# Tuning a minibinder against a Methylophaga helix-turn-helix protein

The target is a helix-turn-helix domain protein from Methylophaga, with this sequence: MQKKAKNRAEIIEQLKERMNSFKLTVTHDPLVPEWLAADMLRLKSDVFVEIVLLDDCPLKPIYKSGGRFYRLDDIAEFYETYE

The starting design is a 94-residue minibinder: SVKEIVRKYRPLAEKLVSLLKQGKEKEAEKIIKKFPKEEAMGLVMASFGYFLDLKKKGASEDDLNTVLNLLSLLHGRFPDVDFEEAHKMVDANQ

Predicted complex (target, then binder):
């Protein structure tokens, strides 16, 4: 298994760098669009959605403008346990 | 060229965003499903270009988020398109 052993702070920093490189910061609250959240886990968006919508998944989407977004901290916590 | 690709697919990206704003997600998905894979990079590039242009113009959060939702549909439909590469190409050639 090619597990990436990172702490939460490193994951948060990588997510912020990706958000910035795509120029996605559009609000005061750093919400990650679903395609980027899925891409960070190397998943297709529809596969990612199947996982997230399971009742026992701790990662909960925030719905905005007809689509799903995720809090940066929540993704970092989820990614930390995904491996 | 990157500018020519973005110009070619920009009207479709705008149409898809308009459909999403009207709540017509299924209609947008039908168009995306029929769209040829060979041209998908161009549509993704045009969608990023539209997002960046709207951001420069101070468009509403709702408008910007709707383009990001289009990108989520494209990401699921076209798994072989490298979104980071598409964005880099558009950003470098604004």
């Amino acid at each position: 298994m090619q597990k990436k052993a990172k702490n939460r702070a490193e994951i948060i920093e990588q997510l912020k760098e990706r958000m910035n490189s795509f120029k996605l910061t559009v609000t005061h609250d750093p919400l990650v669009p679903e395609w980027l959240a899925a891409d960070m886990l190397r998943l297709k968006s529809d596969v990612f959605v199947e996982i997230v919508l399971l009742d026992d998944c701790p990662l909960k989407p925030i719905y905005k403008s007809g689509g799903r977004f995720y809090r940066l901290d929540d993704i970092a916590e989820f990614y930390e346990t995904y491996e | 060229s990157v500018k020519e690709i973005v110009r070619k697919y920009r009207p479709l990206a705008e149409k898809l965003v308009s459909l999403l704003k009207q709540g017509k997600e299924k209609e947008a998905e039908k168009i995306i499903k029929k769209f040829p894979k060979e041209e998908a990079m161009g549509l993704v590039m045009a969608s990023f270009g539209y997002f960046l242009d709207l951001k420069k113009k101070g468009a509403s959060e709702d408008d910007l988020n709707t383009v990001l939702n289009l990108l989520s549909l494209l990401h699921g439909r076209f798994p072989d398109v490298d979104f980071e590469e598409a964005h880099k190409m558009v950003d470098a050639n604004q």

All the structures and binding effects described here come from computation, and none has been measured.

The site mixes exposed hydrophobic side chains, including the target's Phe22, Leu24, Pro33, Trp35 and Phe69, with polar groups such as Lys23, Ser45 and the backbone around Lys64 and Ser65. The starting binder meets it with three helices. Helix 3 lies against target residues 22 to 26, helix 4 runs from the target's Ser65 past Phe69 and Trp35 to Ser45, and helix 5 touches its Phe22, Lys23 and Trp35.

Each mutant is built on the running best, initially the starting design, and compared with it.

## I5T

Taken alone, the I5T mutant is predicted to bind about as tightly as the running best. Binder position 5 sits in helix 1, where neither isoleucine nor the smaller, more polar threonine makes steady contact with the target. A hydrogen bond appears elsewhere, between the backbone of binder Pro79 and target Lys44, without an evident benefit. Ile5 stays.

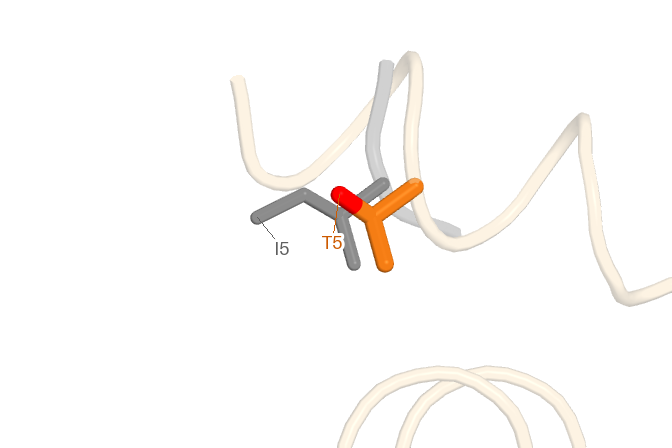
Close-up of I5T, with the old side chain in gray and the new one in orange; target residues, blue in these close-ups, are too distant to be drawn here. Here and below, any dashes link polar atoms that lie close in one sampled model; the discussion ignores those that don't recur across predictions.

## L68Y

The predicted effect of L68Y on binding is detrimental. The binder's Leu68, in helix 4, rests against target Pro33 and Phe69. Tyrosine keeps both and also reaches target Leu24, but the binder's Lys55, Glu61 and Leu64 lose their hold on target residues 25 to 27. The larger ring may be pushing that neighboring stretch away, so Leu68 is retained.

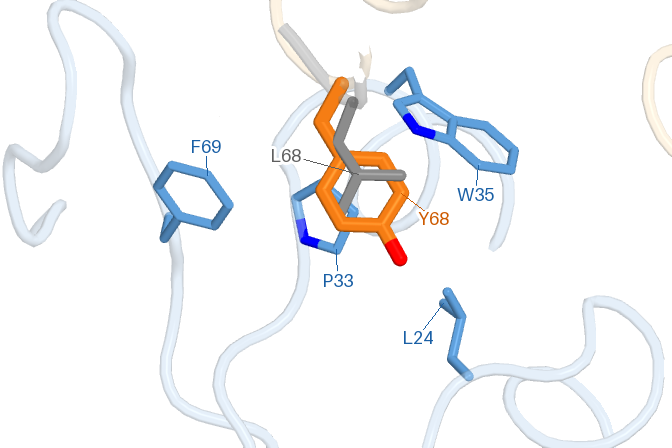
L68Y beside target Leu24, Pro33, Trp35 and Phe69.

## L64M/T66L/L68F

The computed outcome for L64M/T66L/L68F, relative to the running best, is a loss. All three substitutions are in helix 4. Methionine keeps the leucine's contact with target Val26, Leu66 leans on target Ser65 where threonine only grazed it, and Phe68 adds target Leu24 and Val26 to the old contacts with Pro33 and Phe69.

Meanwhile, binder Asn69 loses its backbone hydrogen bond to target Lys64 and its contact with Gly67, and binder Leu52 leaves target Lys23. Crowding at position 68 would fit the tyrosine result, though the blame cannot be assigned within this set. None is kept.

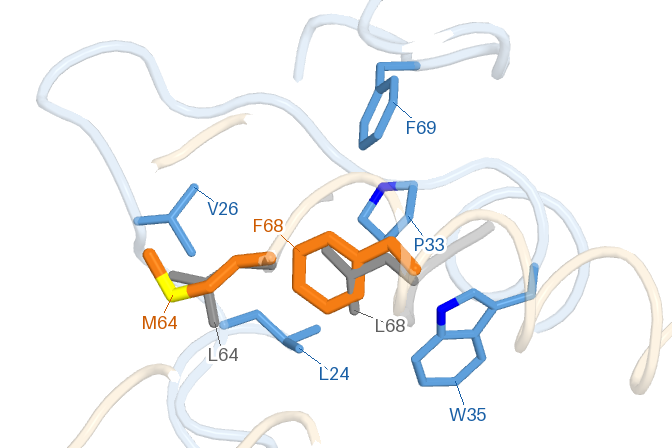
L68F and L64M with target Leu24, Val26, Pro33, Trp35 and Phe69.

## L68R

The L68R mutant's predicted engagement with the target fades sharply, and no reliable bound arrangement emerges. The substitution puts a long, charged side chain where leucine met the target's Pro33 and Phe69. Burying a charge without a partner is costly, which probably makes arginine a poor match for this nonpolar patch. Leu68 stays.

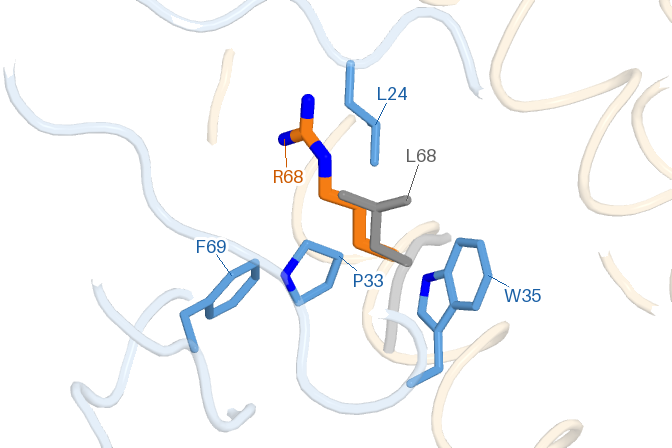
L68R among target Leu24, Pro33, Trp35 and Phe69.

## F83Y

F83Y is predicted to improve binding. In helix 5, the binder's Phe83 sits against target Trp35, whereas tyrosine only brushes Trp35 and Phe22, so the local contacts do not explain the gain.

Elsewhere, binder Asn65 gains a hydrogen bond to target Ser65 and binder His87 gains one to the backbone of target Ser21, while binder Lys55 loses its bond to the backbone of target Lys23. A small shift in how the binder sits may be responsible. This mutant becomes the running best.

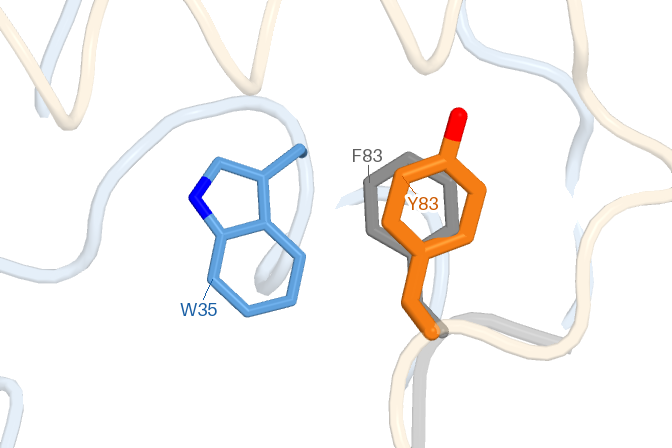
F83Y next to target Trp35.

## E61S

With E61S, the design is likely a poorer binder than the running best, according to the prediction. Glu61, in the binder's helix 4, has no steady target contact in the running best, and serine only skims target Thr27 and Ser65. The bond from binder Lys55 to the target's Lys23 backbone returns, while that from binder Asn65 to target Ser65 disappears. Serine favors helices less than glutamate does, but the contacts offer no clear cause. Glu61 is retained.

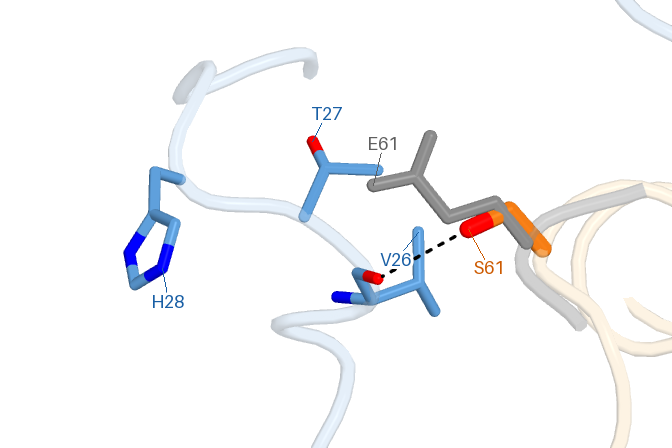
E61S near target Val26, Thr27 and His28.

## K55I/E61R/E84D

Taken together, K55I/E61R/E84D is expected to bind far less tightly than the running best, and the complex cannot be modelled with confidence. Isoleucine replaces the helix 3 lysine that lay against target Lys23, and arginine reverses the charge at binder position 61. In helix 5, aspartate shortens Glu84, which in the running best forms a salt bridge with target Arg18 and touches Phe22. A shorter acid might struggle to do both, but any of these substitutions could contribute. All are dropped.

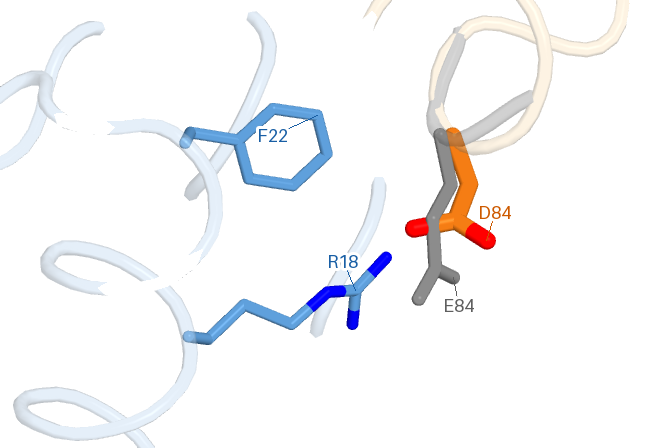
E84D with target Arg18 and Phe22, the mutant laid onto the earlier design's pose.

## E84K

The computed effect of E84K on binding is unfavorable. Lysine still touches target Phe22, but the salt bridge to target Arg18 is gone and two positive charges are now neighbors, a plausible reason for the decline. Other contacts reshuffle too: binder Lys55, Glu61 and His75 gain some, while Asn65, Leu68 and Ser72 lose some. Glu84 stays.

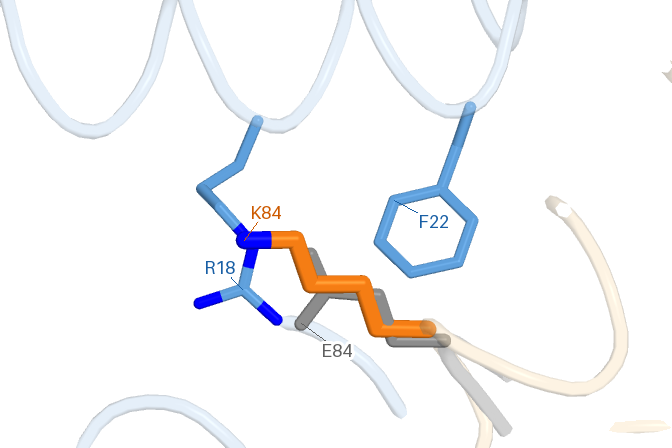
E84K facing target Arg18 and Phe22.

## D62T/N69D/L71F

For D62T/N69D/L71F, the predicted outcome against the running best is a large loss, with no trustworthy binding pose. In the running best, these helix 4 residues all touch the target. Asp62 hydrogen-bonds to target Ser65, Leu71 rests on target Trp35, and Asn69 bonds to the backbone of target Lys64 and Ser65 while lying against Gly67 and Phe69.

Aspartate resembles asparagine in shape but lacks its hydrogen-bond donor, and phenylalanine needs more room than leucine. Either could matter, though neither is tested separately. The set is discarded.

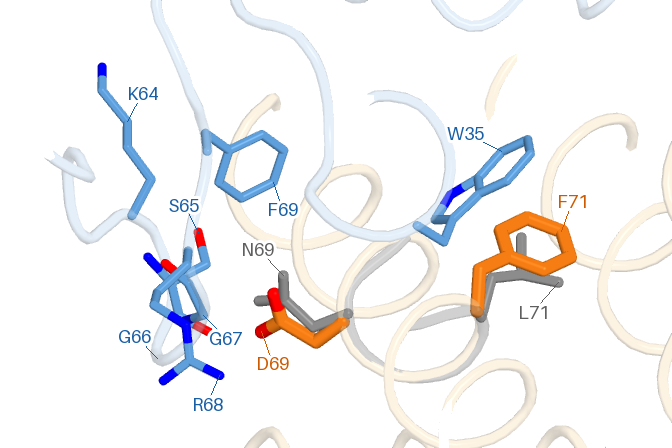
N69D and L71F with target Trp35 and the stretch from Lys64 to Phe69, the mutant laid onto the earlier design's pose.

## E61P/L64Y/D91Y

The E61P/L64Y/D91Y mutant's modelled engagement with the target likely remains steady. Binder positions 61 and 64 have no stable target contact in the running best, and the new proline and tyrosine only graze target Ser65 and Thr25, respectively. In helix 5, Tyr91 trades the aspartate's salt bridge with target Lys23 for packing against that lysine.

The hydrogen bond from binder Asn65 to target Ser65 also goes, suggesting that it is not decisive by itself. These positions look tolerant, although opposing effects could be cancelling. The running best is unchanged.

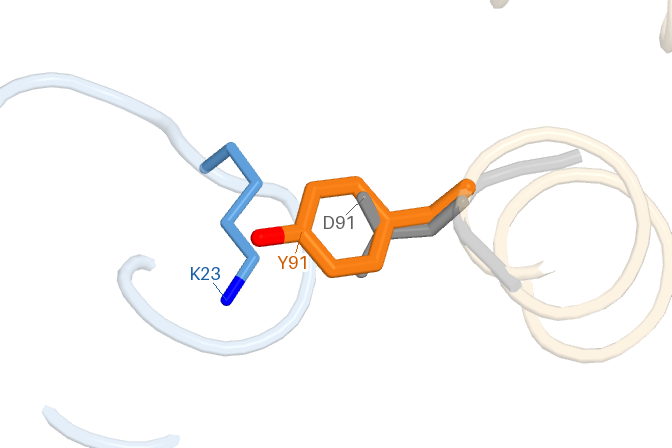
D91Y alongside target Lys23.

## H75I

H75I is predicted to weaken binding severely, leaving no dependable model of the complex. The binder's His75, in helix 4, lies against target Trp35 and hydrogen-bonds to target Ser45. Isoleucine is branched and nonpolar, with neither a flat ring nor a hydrogen-bonding group in its side chain. This spot seems to reward histidine's combination of shape and polarity, and His75 stays.

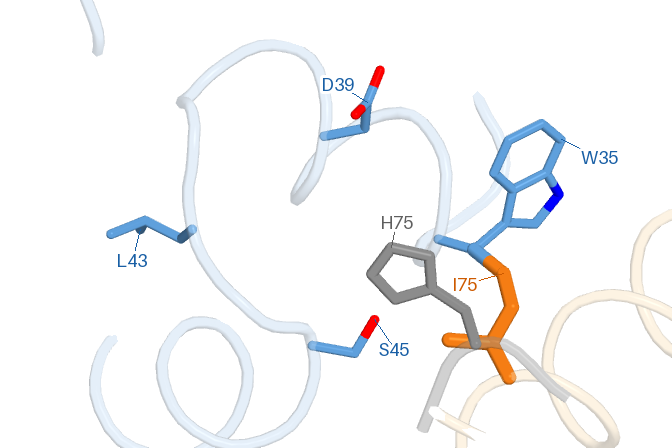
H75I with target Trp35, Asp39, Leu43 and Ser45.

## H87F

H87F gives what is computed to be a better binder than the running best. His87, in the binder's helix 5, touches target Phe22 and hydrogen-bonds to the backbone of target Ser21 and Phe22. Phenylalanine gives up those bonds and nestles against both Phe22 and Lys23.

A lysine's long hydrocarbon stem makes a useful packing surface, and exposed backbone groups can bond to water instead. Nonpolar coverage therefore seems worth more here than the hydrogen bonds. H87F joins F83Y in the running best.

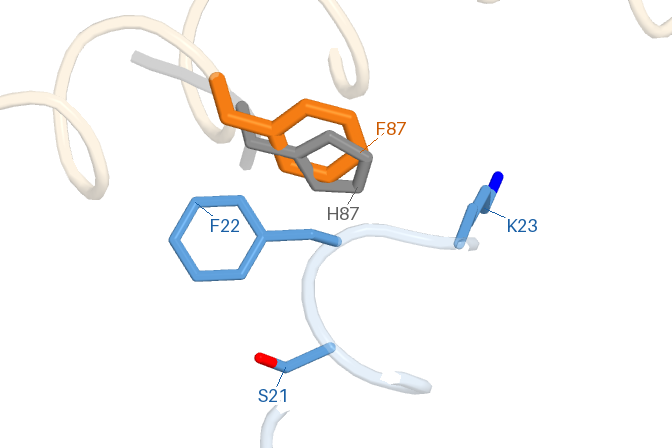
H87F beside target Ser21, Phe22 and Lys23.

## E25V/G76Y/Y83F

As a set, E25V/G76Y/Y83F is predicted to bind more tightly than the running best. In the binder's helix 2, Glu25 barely reached target Gly66, and valine makes no steady contact. Y83F restores the original phenylalanine and its contact with target Trp35.

The most visible change is in helix 4, where Gly76 only brushed target Ser45 and tyrosine now covers Ser45, Asp46 and Val49. Filling that space, and replacing a glycine within a helix, could both help, but the gain belongs to the set as a whole. All three substitutions are carried forward.

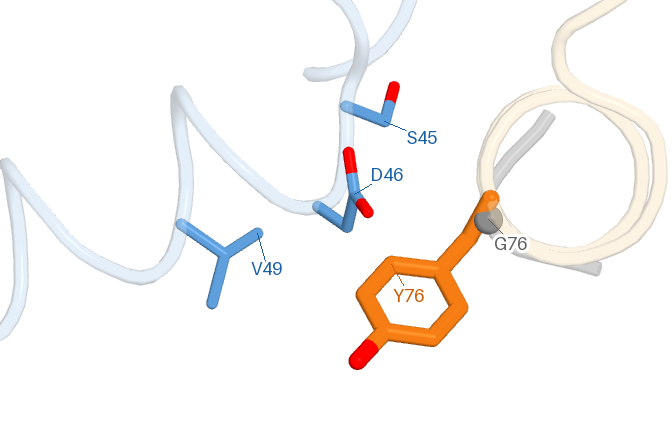
G76Y with target Ser45, Asp46 and Val49.

## Y76L

The predicted effect of Y76L on binding is neutral. Leucine covers the same target residues as tyrosine: Ser45, Asp46 and Val49. Binder Ser72 also gains a hydrogen bond to the backbone of target Glu34, and binder Pro79 meets target Asp46. A sizable hydrophobic side chain appears sufficient here, with no special need for a ring or hydroxyl. The running best keeps Tyr76.

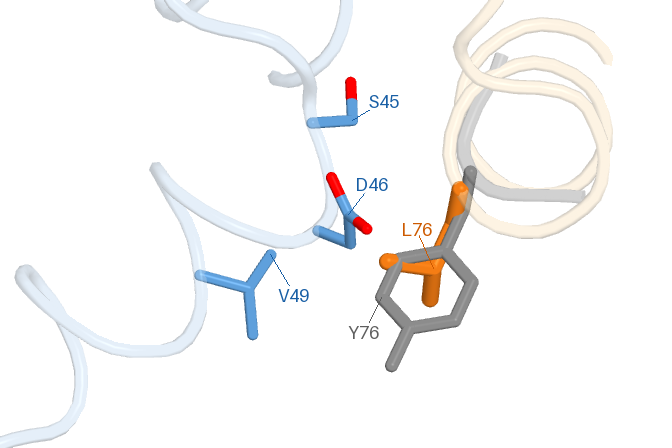
Y76L against target Ser45, Asp46 and Val49.

## D62L/L68W/H75F

Compared with the running best, the computed outcome for D62L/L68W/H75F is a heavy loss, and no convincing pose is found. Leucine cannot make Asp62's hydrogen bond to target Ser65. Tryptophan brings much more bulk to the spot where Leu68 meets target Leu24, Pro33 and Phe69. Phenylalanine keeps a ring at binder position 75, by target Trp35, but cannot bond to target Ser45. The result agrees with earlier mutants at positions 68 and 75 without singling out either. Nothing is kept.

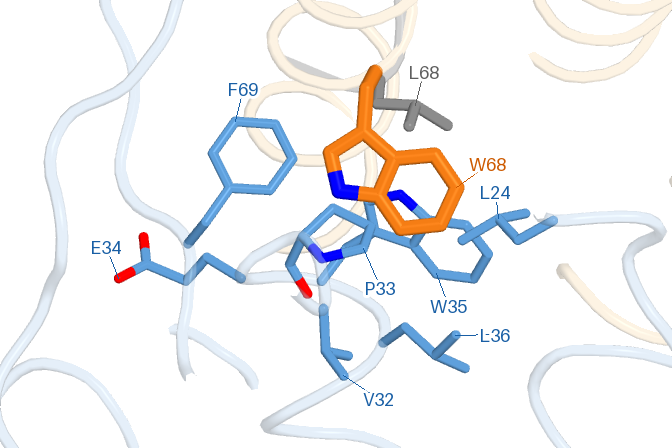
L68W among target Leu24, Val32 to Leu36 and Phe69, the mutant laid onto the earlier design's pose.

## E61Q

The E61Q mutant's predicted engagement with the target holds about level. In the current running best, binder Glu61 forms a salt bridge with target Lys64. Glutamine makes no steady contact, while binder Ser72 picks up a bond to the target's Glu34 backbone. The salt bridge apparently adds little, as is common for charge pairs exposed to water. Glu61 remains.

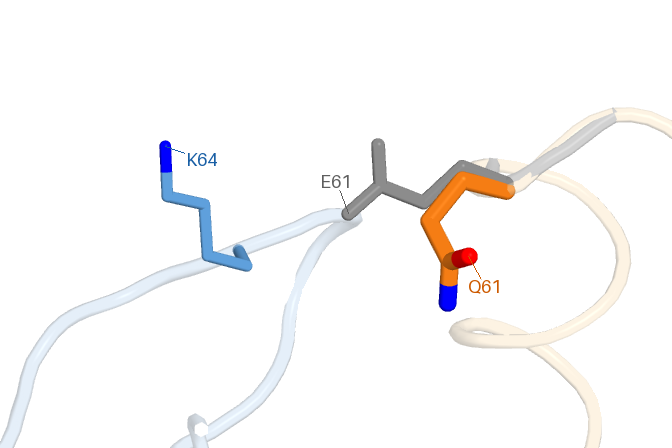
E61Q near target Lys64.

## F87N

F87N is computed to weaken binding. Asparagine still touches target Phe22 and hydrogen-bonds to its backbone, as histidine did, but loses phenylalanine's contact with target Lys23. Binder Phe48, Phe51 and Lys55 gain contacts along target residues 24 to 26, while binder Leu52 and Asn65 lose some of theirs. Both polar residues tried at position 87 fare worse than phenylalanine, supporting the idea that nonpolar coverage matters most here. Phe87 stays.

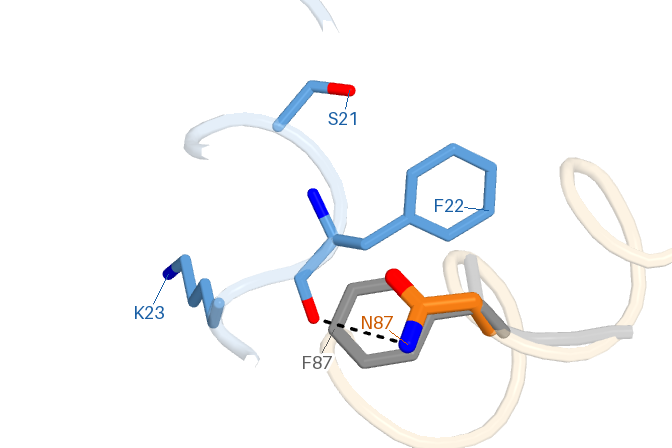
F87N with target Ser21, Phe22 and Lys23.

## K55Q/D62Y/E84F

K55Q/D62Y/E84F yields a binder predicted to be on par with the running best. Gln55 hydrogen-bonds to the backbone of target Lys23, a residue that the binder's lysine only brushed. Tyr62 replaces a hydrogen bond to target Ser65 with packing, and Phe84 exchanges the salt bridge to target Arg18 for a surface spanning Arg18, Ser21 and Phe22.

Elsewhere, the backbone of binder Leu68 bonds to target Trp35, and binder Pro79 meets target Asp46. The new contacts may offset the lost polar ones, so neither Asp62 nor Glu84 looks indispensable. The set is not adopted.

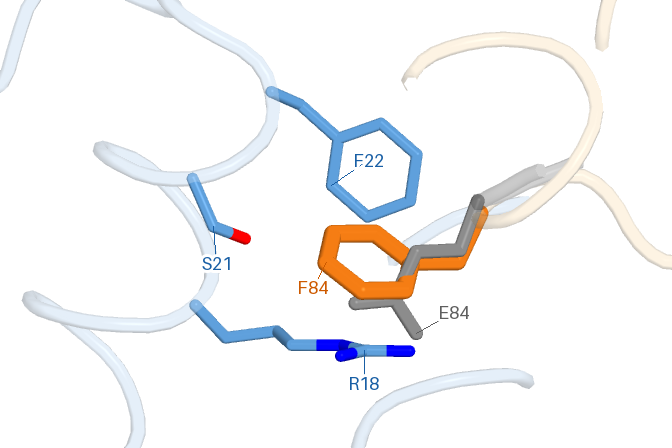
E84F with target Arg18, Ser21 and Phe22.

## The final design

The best design overall has this sequence: SVKEIVRKYRPLAEKLVSLLKQGKVKEAEKIIKKFPKEEAMGLVMASFGYFLDLKKKGASEDDLNTVLNLLSLLHYRFPDVDFEEAFKMVDANQ

It differs from the start by E25V/G76Y/H87F, since F83Y is reversed along the way. It is predicted to bind far better than the starting design, and its interface is modelled with confidence.

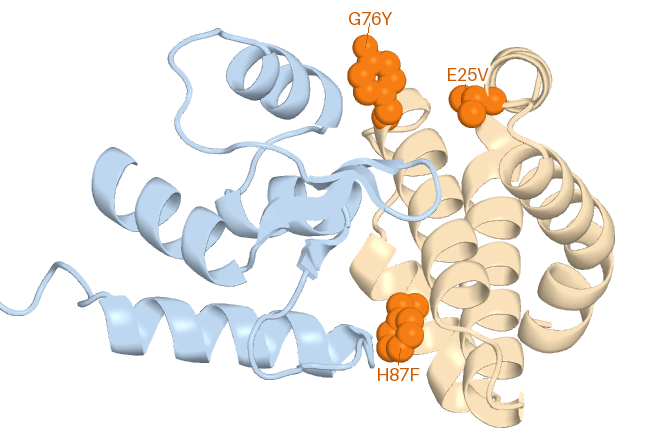
The final complex, with the target in pale blue, the binder in pale orange and the side chains that differ from the start as orange spheres.

## What this target wants from a binder

The predictions favor a hydrophobic core with closely fitted side chains. The binder's Phe48, Leu71 and Phe83 gather around target Trp35, and Leu68 fits against target Leu24, Pro33 and Phe69. Keep leucine at 68, because every mutant with an aromatic ring or a charge there fares worse. Added nonpolar surface looks more welcome at binder position 87, where phenylalanine covers target Phe22 and Lys23, and probably at 76, where tyrosine or leucine covers target Ser45, Asp46 and Val49.

Among the binder's polar residues, the predictions favor keeping His75, which touches target Trp35 and bonds to Ser45. Asn69 and Ser72 bond to the target's backbone and are sensible to preserve, though Asn69 is changed only in combination and Ser72 is untested.

The binder's outer positions 55, 61, 62 and 91 appear more flexible, although serine at 61 is unfavorable. Position 84 accepts glutamate or, in combination, phenylalanine, but a positive charge facing target Arg18 is best avoided.